Researcher: The target is the lipopolysaccharide export system protein LptA from Halomonas: MNASLRTALFALTLPLATAAMAQSQAPIEVEADRLDLDQRAGTAVYSGNVDIRQGEMQLRGERVEIQRNDAGELSRAIATGERAYLRNQLEDQETPMEGWARRIVYHVAERRVELIDQAELTQQGDRFQGGRLEYFIDQEVVQARSDVSGSDNQRIRMTLQPEQ

The starting minibinder is: QRRAFEFEDTMRIETPEELEAVAEYKEELLQRRERGEHWRGSYMLNDPIQRNKGFLAFGDGLDLEIELDEEEGTVTLRPPQ

Modeller: All structures and binding effects here are computed, so experiments might show something different.

Researcher: The first step is Y43F/L62T. Binder Y43, in strand 2, pairs its backbone with target L35 and rests against L35 and L37. Binder L62, in helix 2, leans on target R68. With this variant, does the binder hold onto the target any differently?

Modeller: Yes, it is predicted to lose much of its hold, so the starting design remains the parent, the best so far. No reliable bound arrangement emerges. Threonine may suit the helix less well than leucine, but this step cannot separate the two changes.

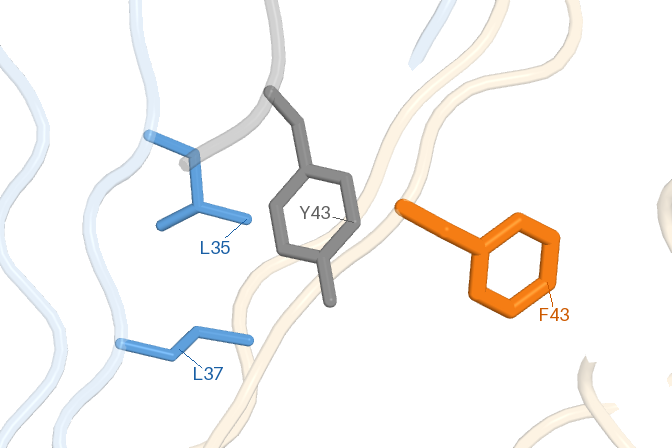
Y43F laid onto the parent's pose, with the old side chain gray, the new one orange and target L35 and L37 blue. Here and below, any dashes link polar atoms that lie close in one sampled model; the discussion ignores those that don't recur across predictions.

Researcher: Binder W39, in a loop, touches target L37 and hydrogen bonds with Q39. Binder S42, in strand 2, hydrogen bonds with target R34 and D36. How would binding shift with W39M/S42E?

Modeller: It would likely weaken greatly. The model cannot place the binder with confidence, so no contacts reveal whether one change or the combination is responsible.

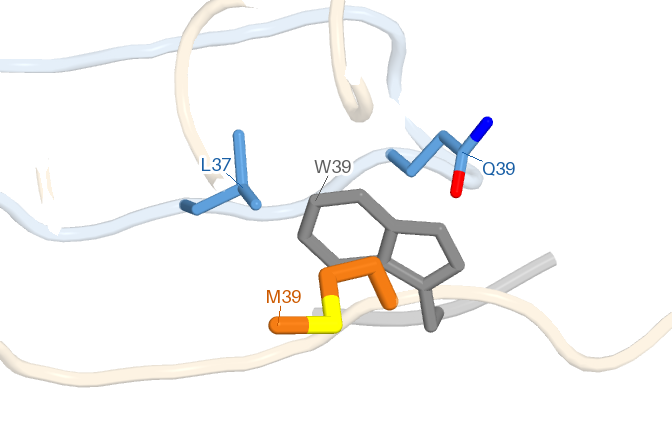
W39M beside target L37 and Q39.

Researcher: Binder G41, in strand 2, pairs its backbone with target L37, while binder F55, in helix 2, makes no lasting contact. Is G41V/F55T likely to make the binder stickier?

Modeller: No, it is predicted to be far less sticky, with no dependable pose. Valine might crowd the paired strands where glycine fits, or threonine might unsettle the binder's helix.

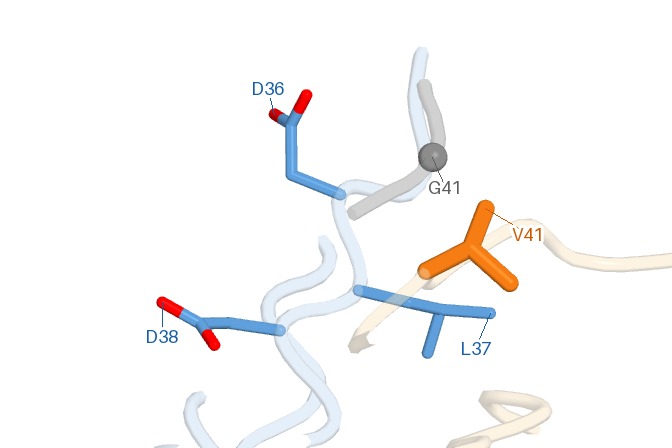
G41V overlaid on the parent's pose, near target D36, L37 and D38.

Researcher: Binder L45, in the loop after strand 2, nestles among target A32, D33, R34, L35 and Y46, with a backbone hydrogen bond to D33. Binder L62 touches target R68. Is L45K/L62F tolerated without loss of affinity?

Modeller: No, predicted affinity falls. The binder's placement is uncertain, so I can only infer a cause: a charged lysine may be costly in a partly nonpolar site. The bulkier residue at 62 could also matter.

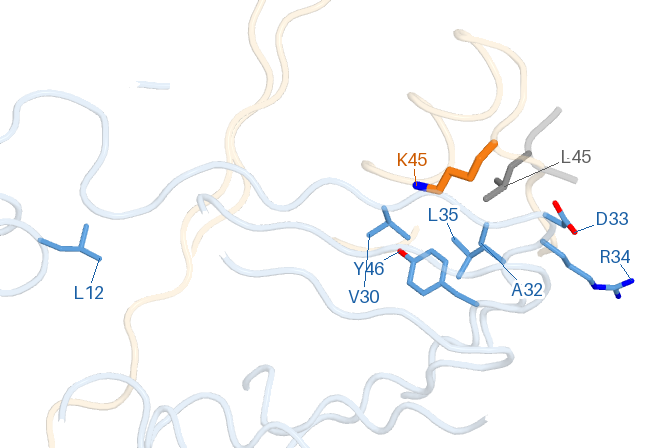
L45K among target A32, D33, R34, L35 and Y46.

Researcher: Binder R40, in strand 2, forms a salt bridge with target D38, and binder Y43 lies against target L35 and L37. Should I prioritize R40A/Y43F when choosing which binders to make?

Modeller: There is no particular reason to; computed binding is about the same. In a shifted pose, alanine touches target D38 without the salt bridge, while phenylalanine keeps the backbone bond to L35 and the packing against L37. Neither the charge nor the hydroxyl seems essential, which points toward L62T as the trouble in the first step.

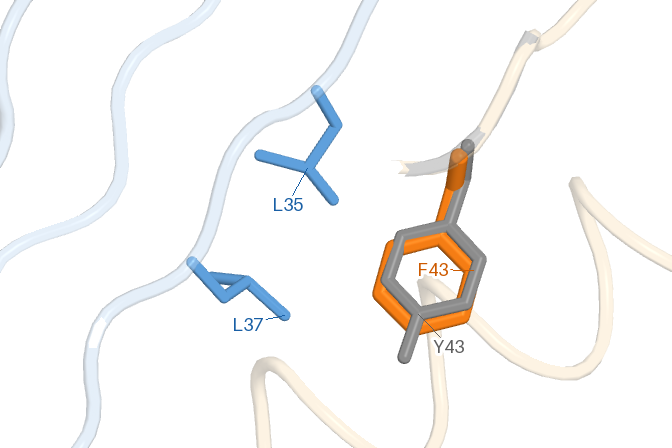
Y43F beside target L35 and L37.

Researcher: F7W/Y43T changes binder Y43 again, along with binder F7, a loop residue resting on target P15 and I28. Is it deleterious to binding?

Modeller: Yes, severely so in the prediction, and no trustworthy complex forms. Threonine may be too short to cover target L37 as an aromatic ring does, though the larger tryptophan could also interfere.

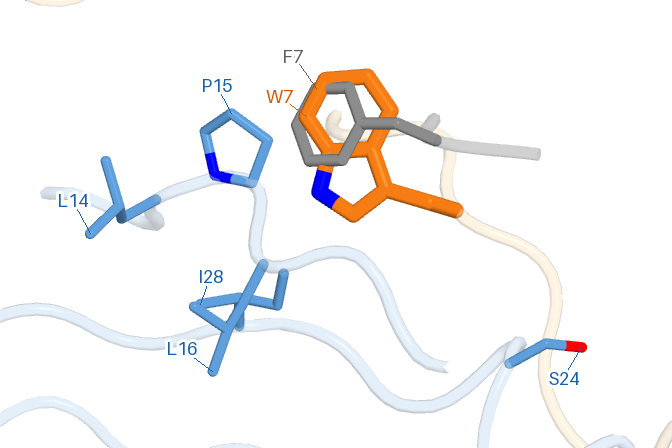
F7W laid onto the parent's pose, near target P15, S24 and I28.

Researcher: L45Y alone replaces the binder leucine beside target A32, L35 and Y46. Does the binder hold on any differently?

Modeller: Yes, its modelled hold drops sharply, and it finds no convincing placement. This isolates binder position 45 as sensitive. Tyrosine's polar hydroxyl, at the tip of a long rigid side chain, may be hard to accommodate.

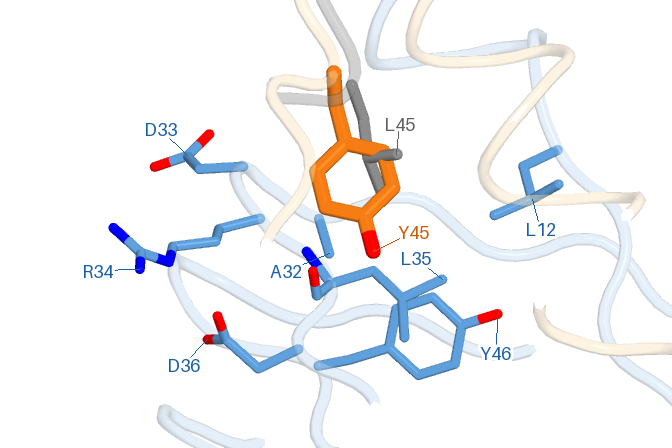
L45Y overlaid on the parent's pose, among target A32, D33, R34, L35 and Y46.

Researcher: Binder G61, in helix 2, offers only a backbone hydrogen bond to target R68. How would binding shift with G61F?

Modeller: It is expected to strengthen greatly, and this variant becomes the parent. The backbone bond stays, and the ring settles against target L37, G42, T43, A44 and R68. The pose moves, taking binder L62 off target R68. The ring probably fills space that glycine leaves empty, burying nonpolar surface.

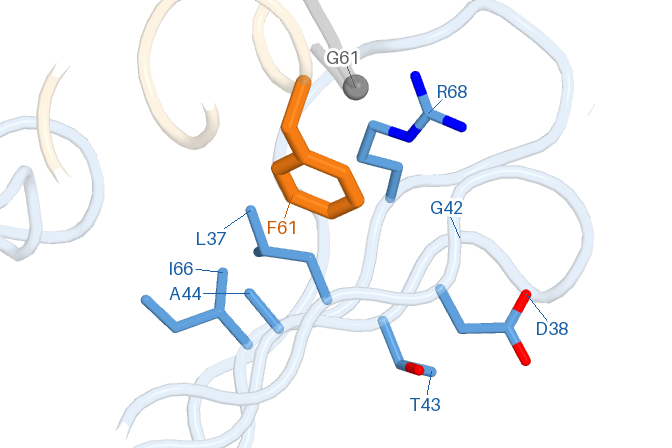
G61F against target L37, G42, T43, A44 and R68.

Researcher: Binder F58, on the same helix, sits against target A44 and I66. Is F58L likely to make the new parent stickier?

Modeller: No, predicted binding is essentially unchanged, so F58 stays. Leucine only grazes target T13, L37, A44 and Y46, while the pose adjusts and binder F7 picks up target P15. A smaller nonpolar side chain appears adequate here.

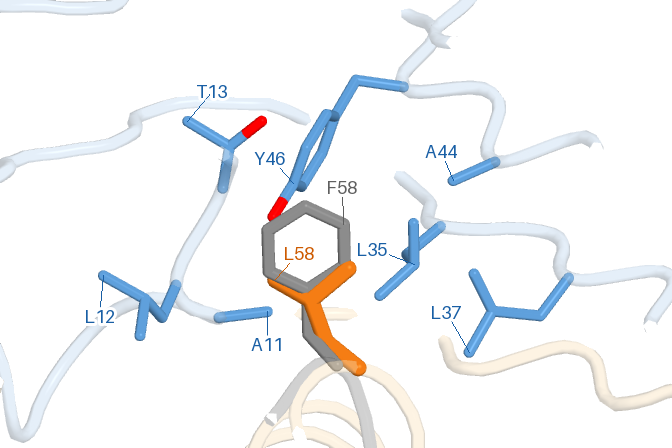
F58L near target T13, L37, A44 and Y46.

Researcher: F61V shrinks the binder ring that covers target L37, G42, T43, A44 and R68. Is it tolerated without loss of affinity?

Modeller: Yes, computed affinity is about the same, and the parent keeps F61. Valine retains the backbone bond and meets target L37, D38, Q39 and G42. As the pose shifts, binder F5, F7 and L62 gain contact with target V108, L74 and R68 respectively, while binder W39 loses a hydrogen bond to target Q39. That resettling may compensate for the missing ring.

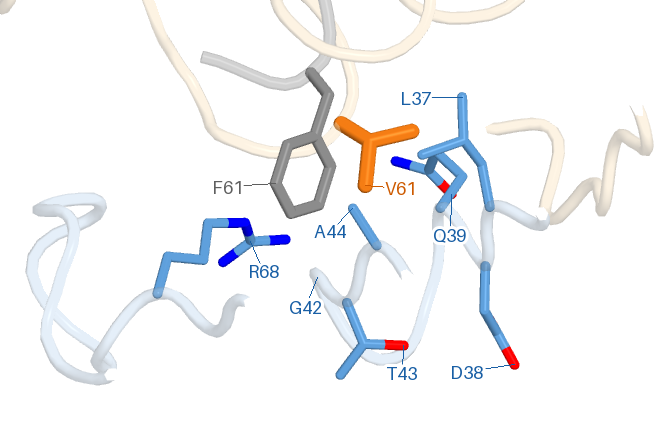
F61V beside target L37, D38, Q39, G42 and R68.

Researcher: In helix 2, binder R51 brushes target L5, and binder L62 now rests on target L74. Should I prioritize R51Q/L62V?

Modeller: No, deprioritize it; predicted binding falls steeply, with no reliable pose. Valine, like threonine, branches close to the backbone and may suit this helix poorly. Every variant replacing L62 so far fares worse, but each carries a second change.

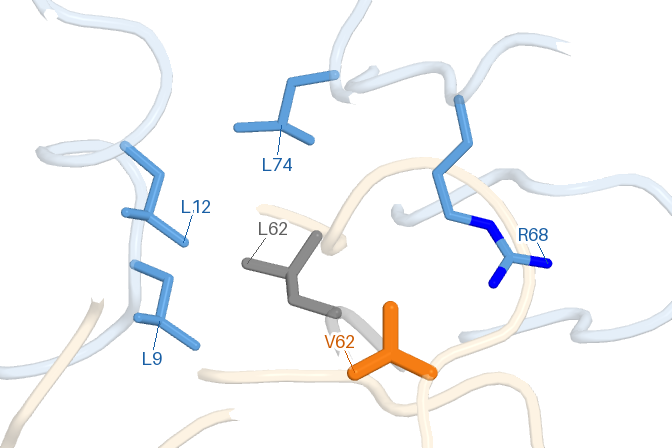
L62V laid onto the parent's pose, near target R68 and L74.

Researcher: Binder W39 touches target L37 and hydrogen bonds with Q39, and binder M44, in strand 2, lies along target R34. Is W39V/M44D deleterious?

Modeller: No, it is predicted to be advantageous, and both changes enter the parent. Valine keeps the backbone bonds and packing with target Q39, while aspartate just skims target D33. In the shifted pose, binder H38 reaches target Q39, binder N46 hydrogen bonds with target D33, and binder F58 meets target Y46. The gain may come from this overall fit, and neither change can take sole credit.

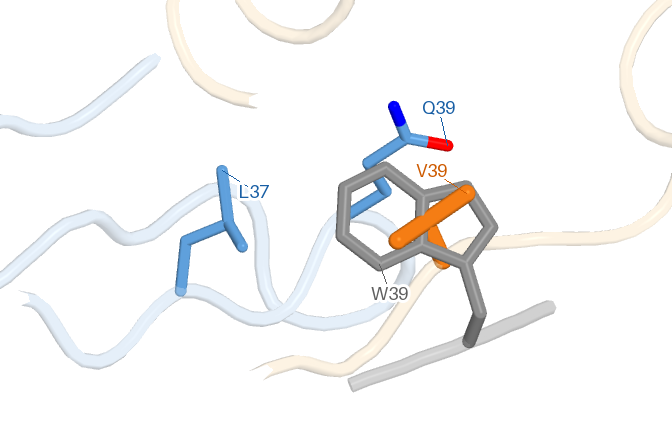
W39V beside target L37 and Q39.

Researcher: Binder F58 now contacts target A44 and Y46, while binder F55 still has no consistent partner on the target. With F55K/F58D, does the binder hold on any differently?

Modeller: Yes, it loses much of its predicted hold. Aspartate hydrogen bonds with target Y46 but gives up the packing, and lysine makes no lasting contact. The pose moves, and binder D60 loses its hydrogen bond to target Q39. A charge on this nonpolar patch is a plausible cause, though losing F55 might also disturb the fold.

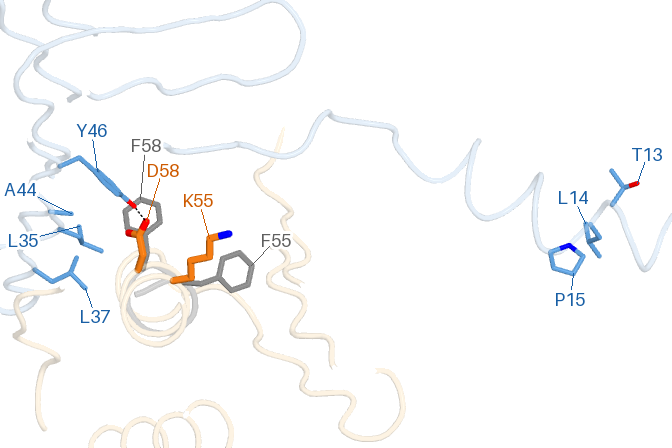
F58D and F55K, with target L35, L37, A44 and Y46.

Researcher: Binder M11, in strand 1, has no regular contact with the target, and binder L45 occupies the site lined by target A32, D33, R34, L35 and Y46. How would binding shift with M11R/L45F?

Modeller: The model expects little shift, so the parent stands. Arginine does not engage the target, and phenylalanine keeps leucine's contacts, although the pose adjusts and binder N46 loses its bond to target D33. A ring evidently can fit, which suggests tyrosine's hydroxyl is the difficulty in L45Y, but the parents differ.

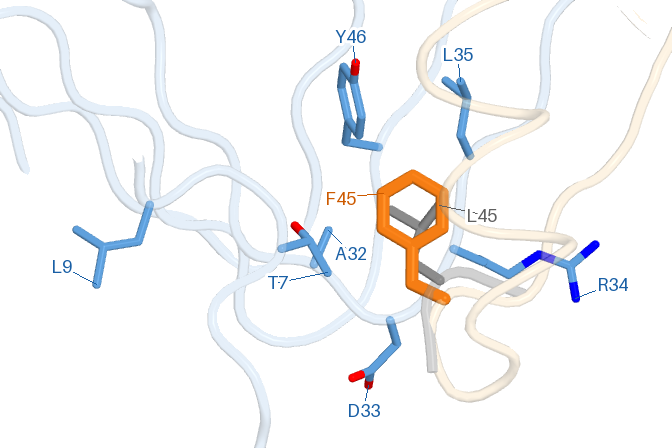
L45F among target A32, D33, R34, L35 and Y46.

Researcher: In this parent, binder loop residue F5 makes no stable contact, and binder S42 hydrogen bonds with target D36. Is F5Y/S42E likely to make the binder stickier?

Modeller: No, it is predicted to be about as sticky, and neither change is kept. Tyrosine grazes target Q25, and binder Y43 slips off target L37 as the pose moves. Glutamate forms a salt bridge with target R34 but sits near the negative D36, so attraction and repulsion may cancel.

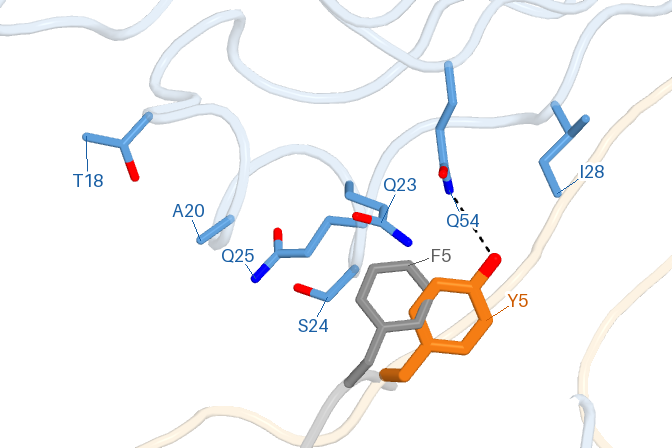
F5Y near target Q23, S24, Q25 and I28.

Researcher: Binder H38, in the loop before strand 2, leans on target Q39 and R40. Is H38A tolerated without loss of affinity?

Modeller: Yes, modelled affinity is about the same, and the parent retains H38. In a shifted pose, alanine still touches target R40 but leaves Q39, suggesting that the histidine ring adds little.

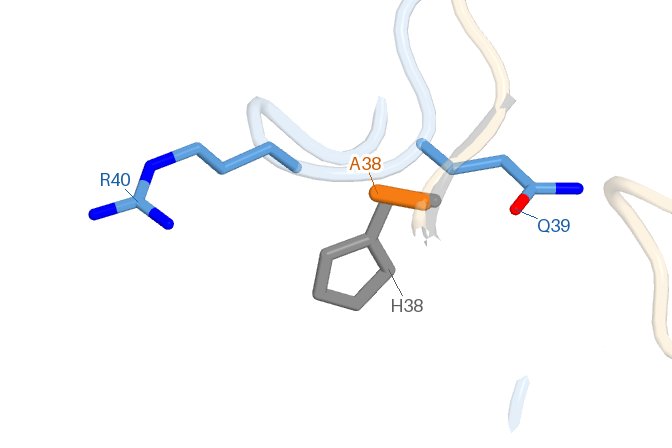
H38A beside target Q39 and R40.

Researcher: Binder F61 now covers target Q39, G42, T43, A44 and R68. Should I prioritize F61I?

Modeller: No, deprioritize it; computed binding drops sharply. Isoleucine keeps the backbone bond to target R68 but packs only against Q39. Binder D60 loses its bond to target Q39, while binder S42 gains one to target R34. Lost coverage is the likely cost. Valine's tolerance here comes with an earlier parent and a resettled pose, whereas this variant stays put.

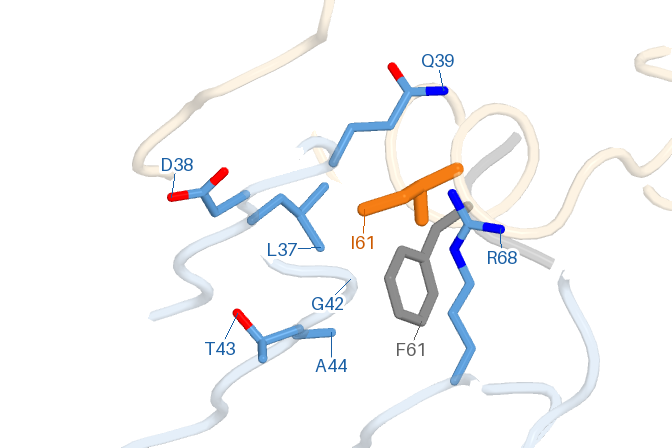
F61I near target Q39, G42, T43, A44 and R68.

Researcher: Binder Y43 rests on target L35 and L37, and binder F55 remains without a regular contact. Is Y43F/F55L deleterious?

Modeller: No, it is predicted to be neutral, and the parent is unchanged. Phenylalanine preserves the packing and backbone bond, leucine does not engage the target, and a pose shift lets binder S42 bond with target R34. Again the ring seems to matter more than the hydroxyl.

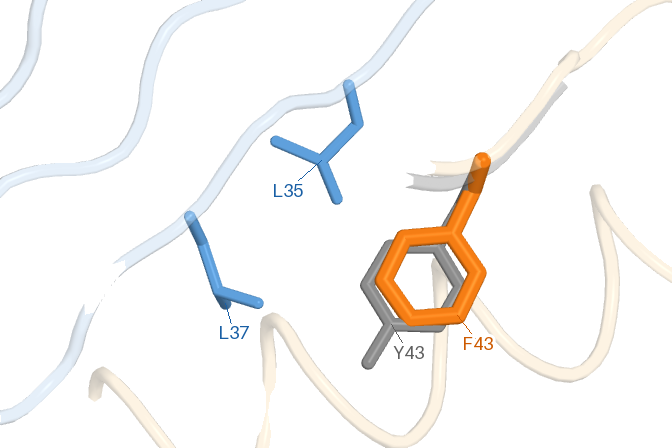
Y43F against target L35 and L37.

Researcher: Which design ranks highest overall?

Modeller: The one carrying W39V/M44D/G61F, which has a confidently modelled interface and is predicted to bind far better than the start: QRRAFEFEDTMRIETPEELEAVAEYKEELLQRRERGEHVRGSYDLNDPIQRNKGFLAFGDFLDLEIELDEEEGTVTLRPPQ

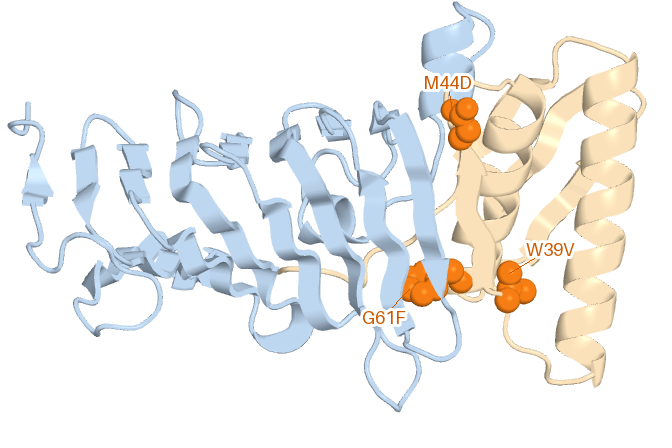
The whole final complex, with the target pale blue, the binder pale orange and the side chains that differ from the start as orange spheres.

Researcher: What does this target want from a binder?

Modeller: The predictions favor backbone pairing along the target's strand, with binder positions 39, 41, 43 and 45 bonded to target Q39, L37, L35 and D33 respectively. Valine suffices at 39, glycine is the safe choice at 41, an aromatic ring suits 43, and leucine or phenylalanine fits 45. On the binder's helix 2, they favor a nonpolar residue at 58 facing target A44 and Y46, and above all phenylalanine at 61 over target G42, T43, A44 and R68. The side chains of binder H38 and R40 look dispensable.

Among single changes to the binder, the predictions disfavor tyrosine at 45 and isoleucine at 61. Less certainly, because these come in paired changes, they also argue against a charge at 45 or 58, valine at 41, threonine at 43 and replacing leucine at 62.